The target is an Lrp/AsnC family transcriptional regulator from the TACK group.

Target sequence: METGYILFSLKPGQKKDFILRIRKVKHVKEARLVLGNWDAIAKVEAEDVKELEKVFFNNIDKIPGLASSRLYIKACPRTRK

Starting minibinder sequence: SPEELRANLRLFLEALFGERVADDFFSEVADGGGSRESYERMLRFVKENASEDRAEVVPALEALIDSRFSN

Every structure and effect described here is a computer prediction, not a measurement.

## Trial 1: Along helix 4

The binder edits A60→Q, E62→S, L64→M and S67→Q together are predicted to improve binding. A60 only grazes the target's L35 and W38, whereas Q60 hydrogen-bonds to the backbone of L35, N37 and W38 and rests against G36 and W38. Q67 settles against the target's L35, M64 only brushes it here, and position 62 stays off the interface. An amide suits a loop with exposed backbone, though no edit is tested alone. This design becomes the current lead.

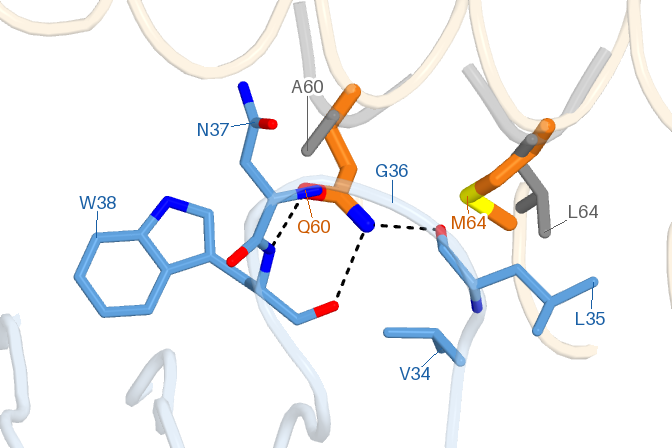
A60→Q and L64→M beside the target's V34 to W38, with old side chains gray, new ones orange and target residues blue. In every panel, a dashed line is a polar contact in that particular model; a bond that most other predictions lack is treated as absent in the text.

## Trial 2: Position 15

With A15→I in helix 1, the modelled interaction gets stronger. Alanine touches the target's Y5, while isoleucine reaches Y72 as well, probably covering more of this aromatic surface. The binder's E56 also gains a hydrogen bond to the target's W38. I15 joins the current lead.

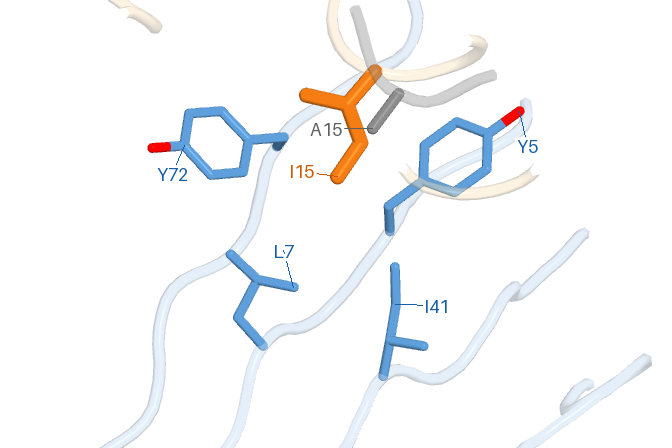
A15→I with the target's Y5, L7, I41 and Y72.

## Trial 3: Positions 12, 59 and 71

The combination of F12→H, P59→D and N71→Q ranks far lower. In the current lead, F12 of helix 1 lies on the target's hydrophobic L7, V34 and I41, while the other edited positions make no lasting contact. A more polar ring may suit that patch less well, but the variant cannot be placed reliably, so its contacts are unknown.

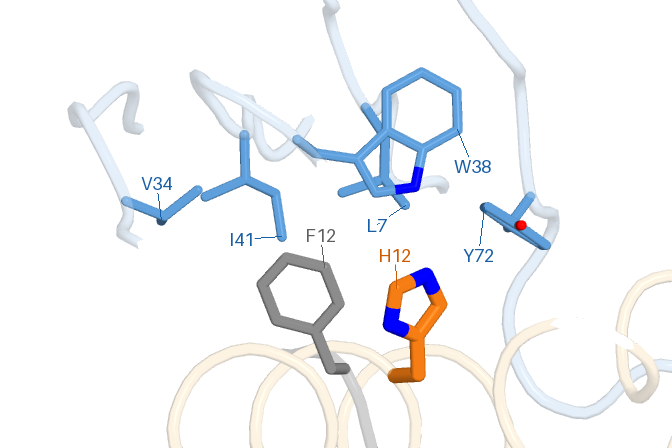
F12→H with the target's L7, V34, W38, I41 and Y72.

## Trial 4: Positions 11, 17, 60 and 64

L11→F, F17→H, Q60→Y and M64→F are predicted to impair binding severely. L11 normally nestles among the target's E30, R32, I41 and K43, M64 now lies against V34 and L35, and F17 is off the interface. The new rings might crowd these sites, and tyrosine lacks Q60's amide, but there is no trustworthy pose to confirm either idea.

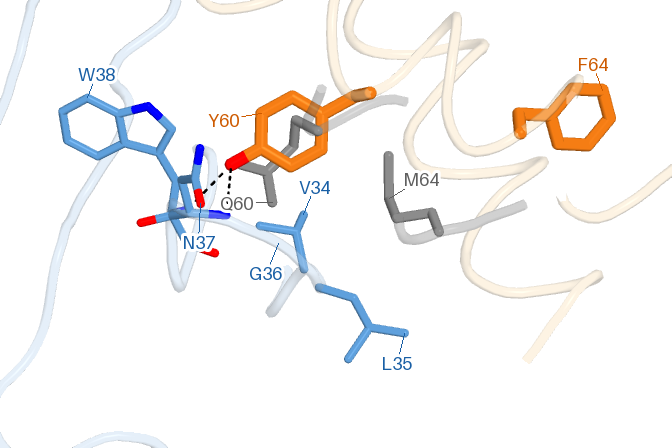
Q60→Y and M64→F with the target's V34 to W38.

## Trial 5: Along helix 1

Under L11→F, E14→Q and I15→R, the modelled interaction gets much weaker. Glutamine cannot keep E14's salt bridge to the target's K43, and arginine puts a charge where I15 meets the target's Y5 and Y72. Either change, or the bulkier F11, could matter, as the placement is too uncertain to interpret.

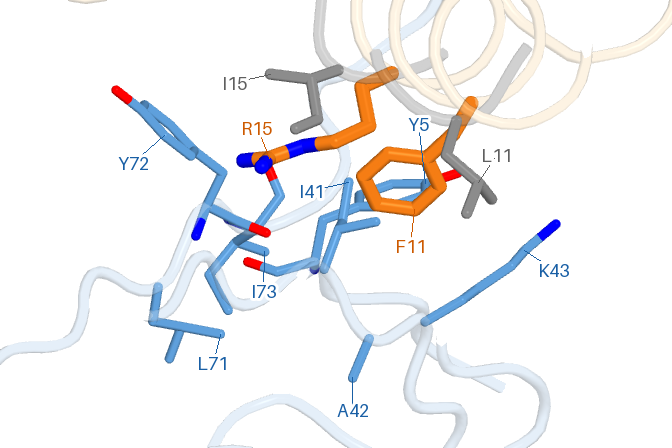
L11→F and I15→R laid onto the earlier design's pose, with the target's Y5, I41, A42, K43, L71, Y72 and I73.

## Trial 6: Positions 12 and 71

Pairing F12→H with N71→Q ranks far below the current lead. H12 keeps the target's V34 and I41 but loses L7, and Q71 makes no lasting contact. The binder shifts, and its L11, E56 and M64 lose, respectively, contact with R32, the hydrogen bond to W38 and contact with V34.

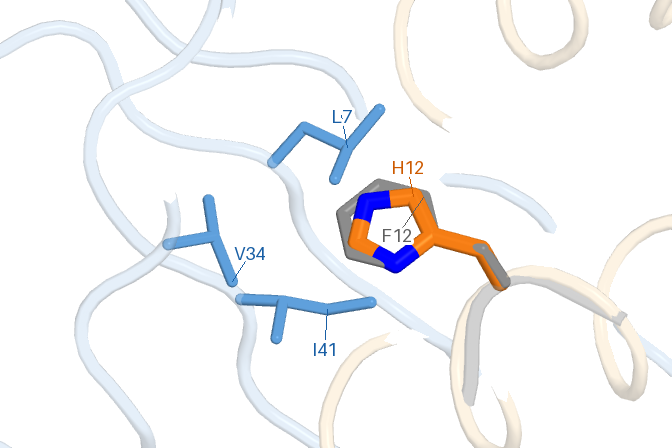
F12→H with the target's L7, V34 and I41.

## Trial 7: Position 12

F12→H alone is predicted to diminish binding. Histidine again misses the target's L7, and the same surrounding contacts disappear, although the binder's I15 now reaches L7. In this setting, the smaller, more polar ring seems to cover the patch less well. The contacts do not explain why adding N71→Q deepens the drop.

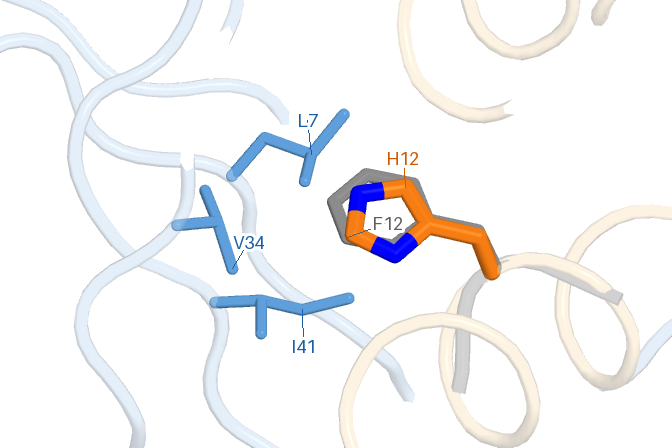
F12→H on its own, with the target's L7, V34 and I41.

## Trial 8: Positions 19, 51 and 56

E19→L, S51→Q and E56→W are predicted to diminish binding sharply, leaving no dependable pose. In the current lead, E19 of helix 2 forms salt bridges with the target's K43 and K74. E56 of helix 4 pairs with R70 and hydrogen-bonds to W38 and Y72, while S51 lies in a loop off the interface. Removing both acids from this basic surface is a plausible cause.

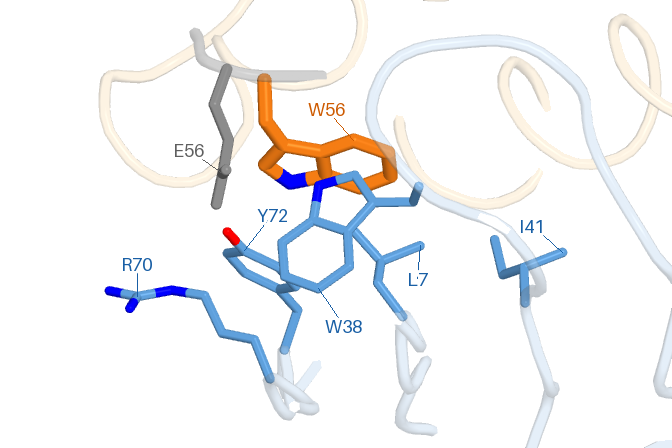
E56→W with the target's L7, W38, I41, R70 and Y72.

## Trial 9: Positions 12, 48 and 60

The modelled interaction gets far weaker with F12→L, E48→D and Q60→H. Leucine offers the hydrophobic patch less surface than F12, and a rigid histidine ring may not reproduce Q60's hydrogen bonds to the target's loop. E48 has no lasting contact to lose. With the binding mode unresolved, these explanations remain guesses.

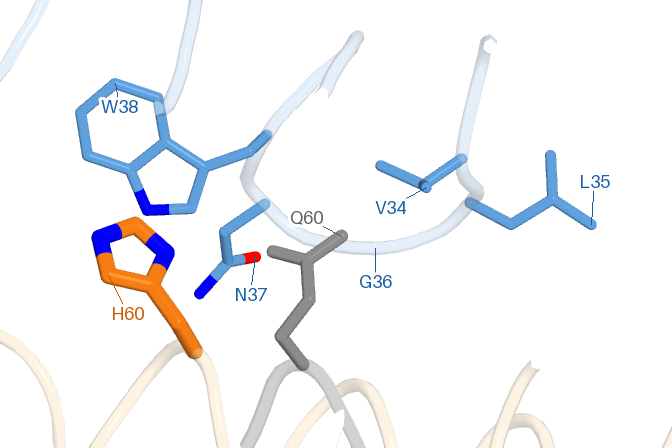
Q60→H with the target's V34 to W38.

## Trial 10: Positions 4, 56, 63 and 67

A variant with E4→A, E56→F, A63→R and Q67→L ranks much lower and has no reliable placement. Beforehand, E4 only skims the target's R32, A63 skims L35 and G36, and Q67 leans on L35. As in trial 8, an aromatic residue replaces E56 and cannot form its salt bridge to R70, though the other edits may contribute.

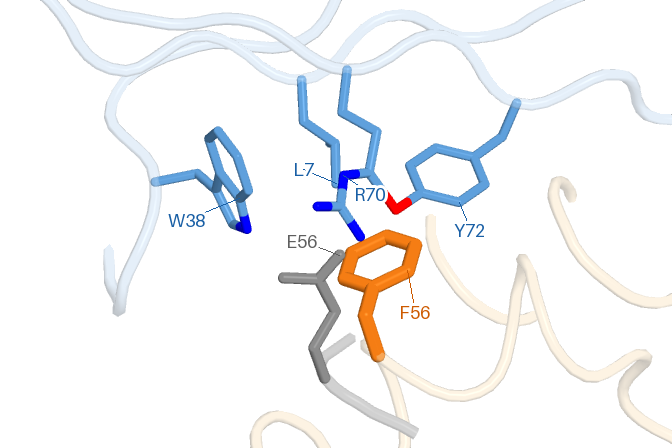
E56→F with the target's L7, W38, R70 and Y72.

## Trial 11: Positions 4, 14 and 53

E4→Y, E14→K and D53→M are predicted to impair binding greatly. E4 and D53 are peripheral, the latter just brushing the target's R70 and Y72, whereas E14 pairs with the target's K43. All the edits remove acids near basic residues, so charge mismatch is a reasonable suspect, but the pose is too uncertain to tell.

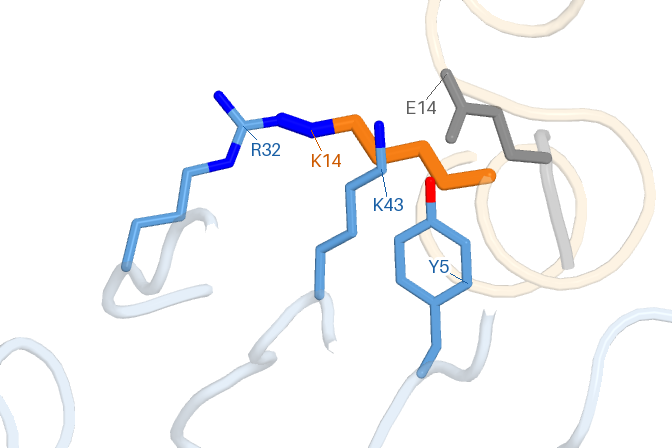
E14→K with the target's Y5, R32 and K43.

## Trial 12: Position 12

F12→V makes the modelled interaction weaker. Valine loses the target's L7 and V34 and hardly reaches I41. The binder's I15 picks up L7, but its M64 leaves V34 and L35, and E56 loses its hydrogen bond to W38. Being hydrophobic is apparently not enough here without the size to reach the patch.

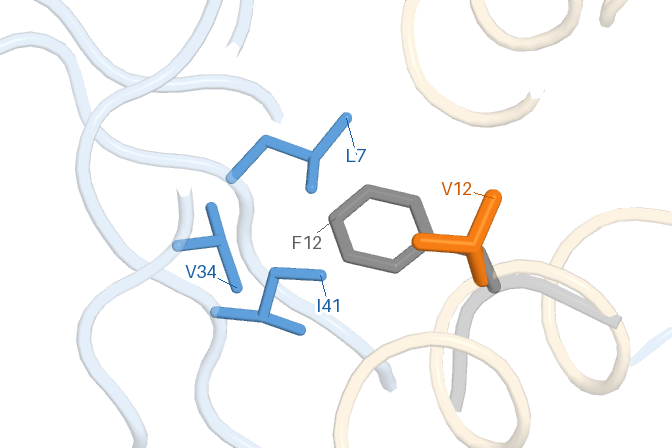
F12→V with the target's L7, V34 and I41.

## Trial 13: Positions 11, 48 and 63

Together, L11→K, E48→D and A63→T rank far lower. Lysine puts a positive charge where L11 touches the target's hydrophobic I41 and basic R32 and K43, which may be unfavorable despite the nearby E30. Threonine adds bulk near the target's L35 and G36. No credible pose emerges to separate these effects.

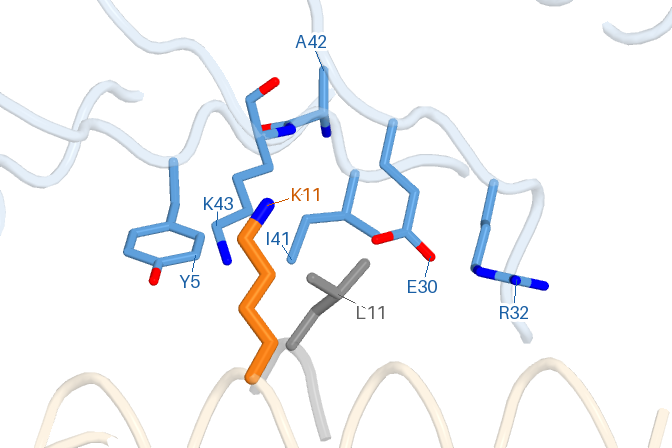
L11→K laid onto the earlier design's pose, with the target's Y5, E30, R32, I41, A42 and K43.

## Trial 14: Position 48

E48→D leaves predicted binding about the same. Neither acid in this helix 3 position holds a contact with the target, and E56's hydrogen bond to the target's W38 disappears at no evident cost. The drops in trials 9 and 13 therefore probably involve their other edits. The current lead keeps E48.

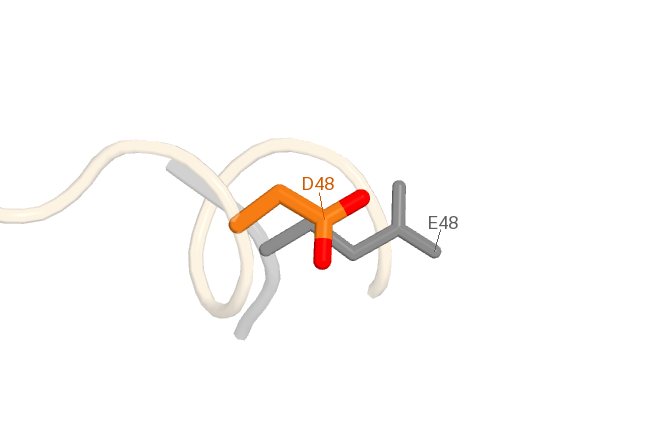
E48→D, with no target residue close enough to draw.

## Trial 15: Positions 25 and 71

F25→L and N71→Q are predicted to boost binding. Neither position, one in helix 2 and one at the chain's end, has lasting contact with the target before or after. E56 even loses its hydrogen bond to the target's W38, so the contacts do not explain the gain. Both edits enter the current lead.

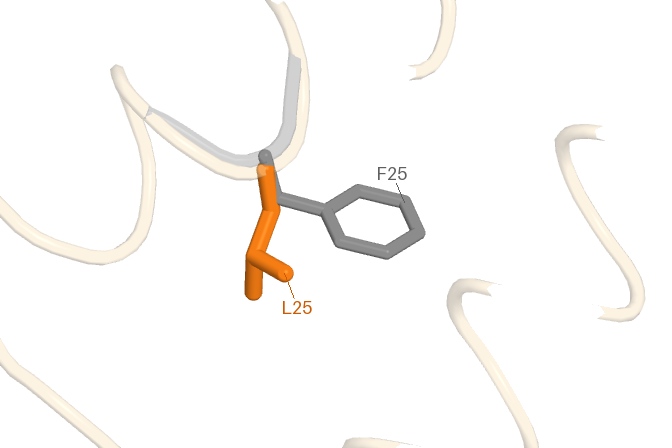
F25→L, with no target residue near enough to show.

## Trial 16: Position 59

P59→D in helix 4 ranks lower. Neither residue contacts the target steadily, but the binder's M64 loses the target's L35. Proline may help set the local helix geometry, although the contacts cannot establish this.

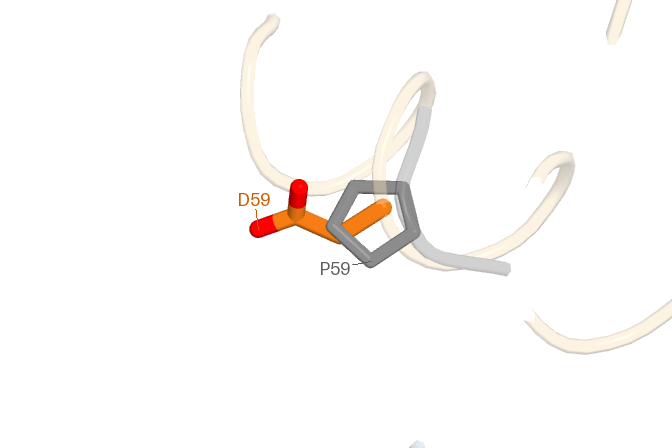
P59→D, with no target residue within drawing range.

## Trial 17: Position 7

With A7→L in helix 1, the modelled interaction is essentially unchanged. Both side chains rest against the target's R32, and E56 regains its hydrogen bond to the target's W38. The extra bulk finds no new partner, and the current lead retains A7.

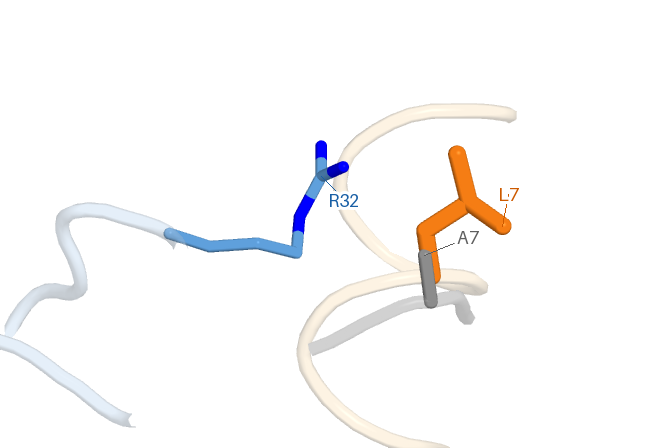
A7→L with the target's R32.

## Trial 18: Position 14

E14→K by itself is predicted to impair binding heavily. Lysine still touches the target's Y5 but loses the hydrogen bond to it, and the salt bridge with the target's K43 becomes a close approach of like charges. The binder's L11 also loses K43. This supports a need for negative charge here, consistent with trials 5 and 11.

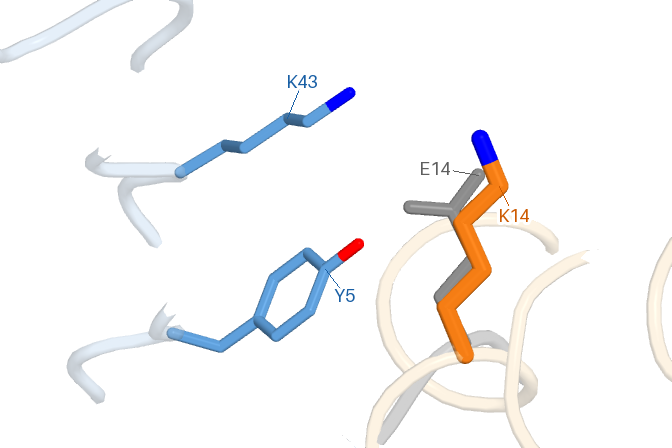
E14→K with the target's Y5 and K43.

## Trial 19: Positions 12, 24 and 60

The set F12→H, D24→E and Q60→N ranks higher. N60 keeps the hydrogen bonds to the backbone of the target's L35, N37 and W38, and now also lies against L35. The binder's E56, P59 and A63 gain contact with W38, N37 and L35, respectively, while its V57 leaves Y72. H12 again misses the target's L7, and E24 stays off the interface.

The shorter amide may draw helix 4 closer to the loop, offsetting a histidine that is unfavorable alone in trial 7, but no variant isolates N60. All three edits are carried forward.

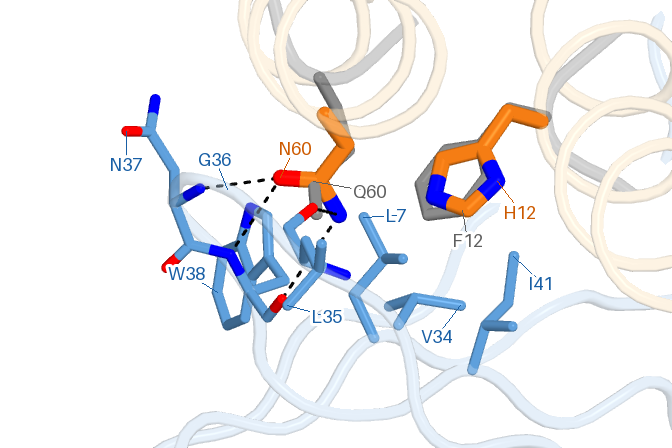
Q60→N and F12→H with the target's L7, V34 to W38, and I41.

## What the target wants

The design from trial 19 is the best overall, ranking far above the start with a confidently predicted interface.

Final sequence: SPEELRANLRLHLEILFGERVADELFSEVADGGGSRESYERMLRFVKENASEDRAEVVPNLSAMIDQRFSQ

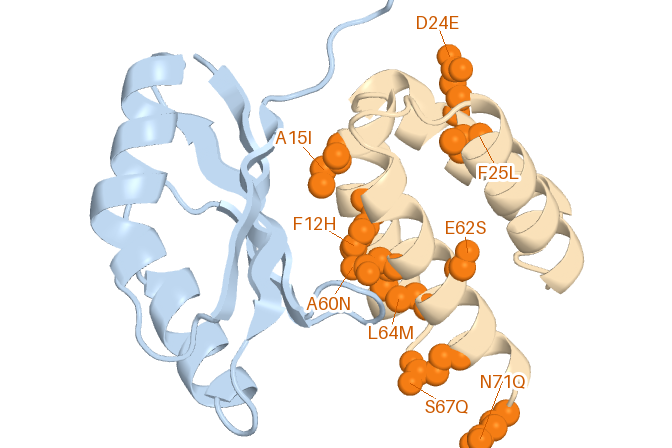
The final complex, with the target pale blue, the binder pale orange and side chains that differ from the start as orange spheres.

On helix 1, the predictions favor hydrophobic cover for the target's strands, with leucine at 11 against I41 and isoleucine at 15 across Y5, L7 and Y72. Position 12 appears to need a sizeable ring over V34 and I41. Phenylalanine beats histidine and valine in single edits, and histidine ranks higher only alongside N60 and E24.

On helix 4, they favor an amide at 60 to hydrogen-bond with the backbone of the target's L35, N37 and W38, supported by P59, A63, M64 and Q67 along the same loop. They also favor acids facing basic residues: most clearly E14 opposite the target's K43 and, on evidence from combined edits only, E19 opposite K43 and K74 and E56 opposite R70.

The predictions argue against positive charge at 14, a small side chain at 12 and aspartate at 59. More tentatively, since these are tested only in combinations, they disfavor aromatic residues at 11, 56 and 60 and basic ones at 11 and 15.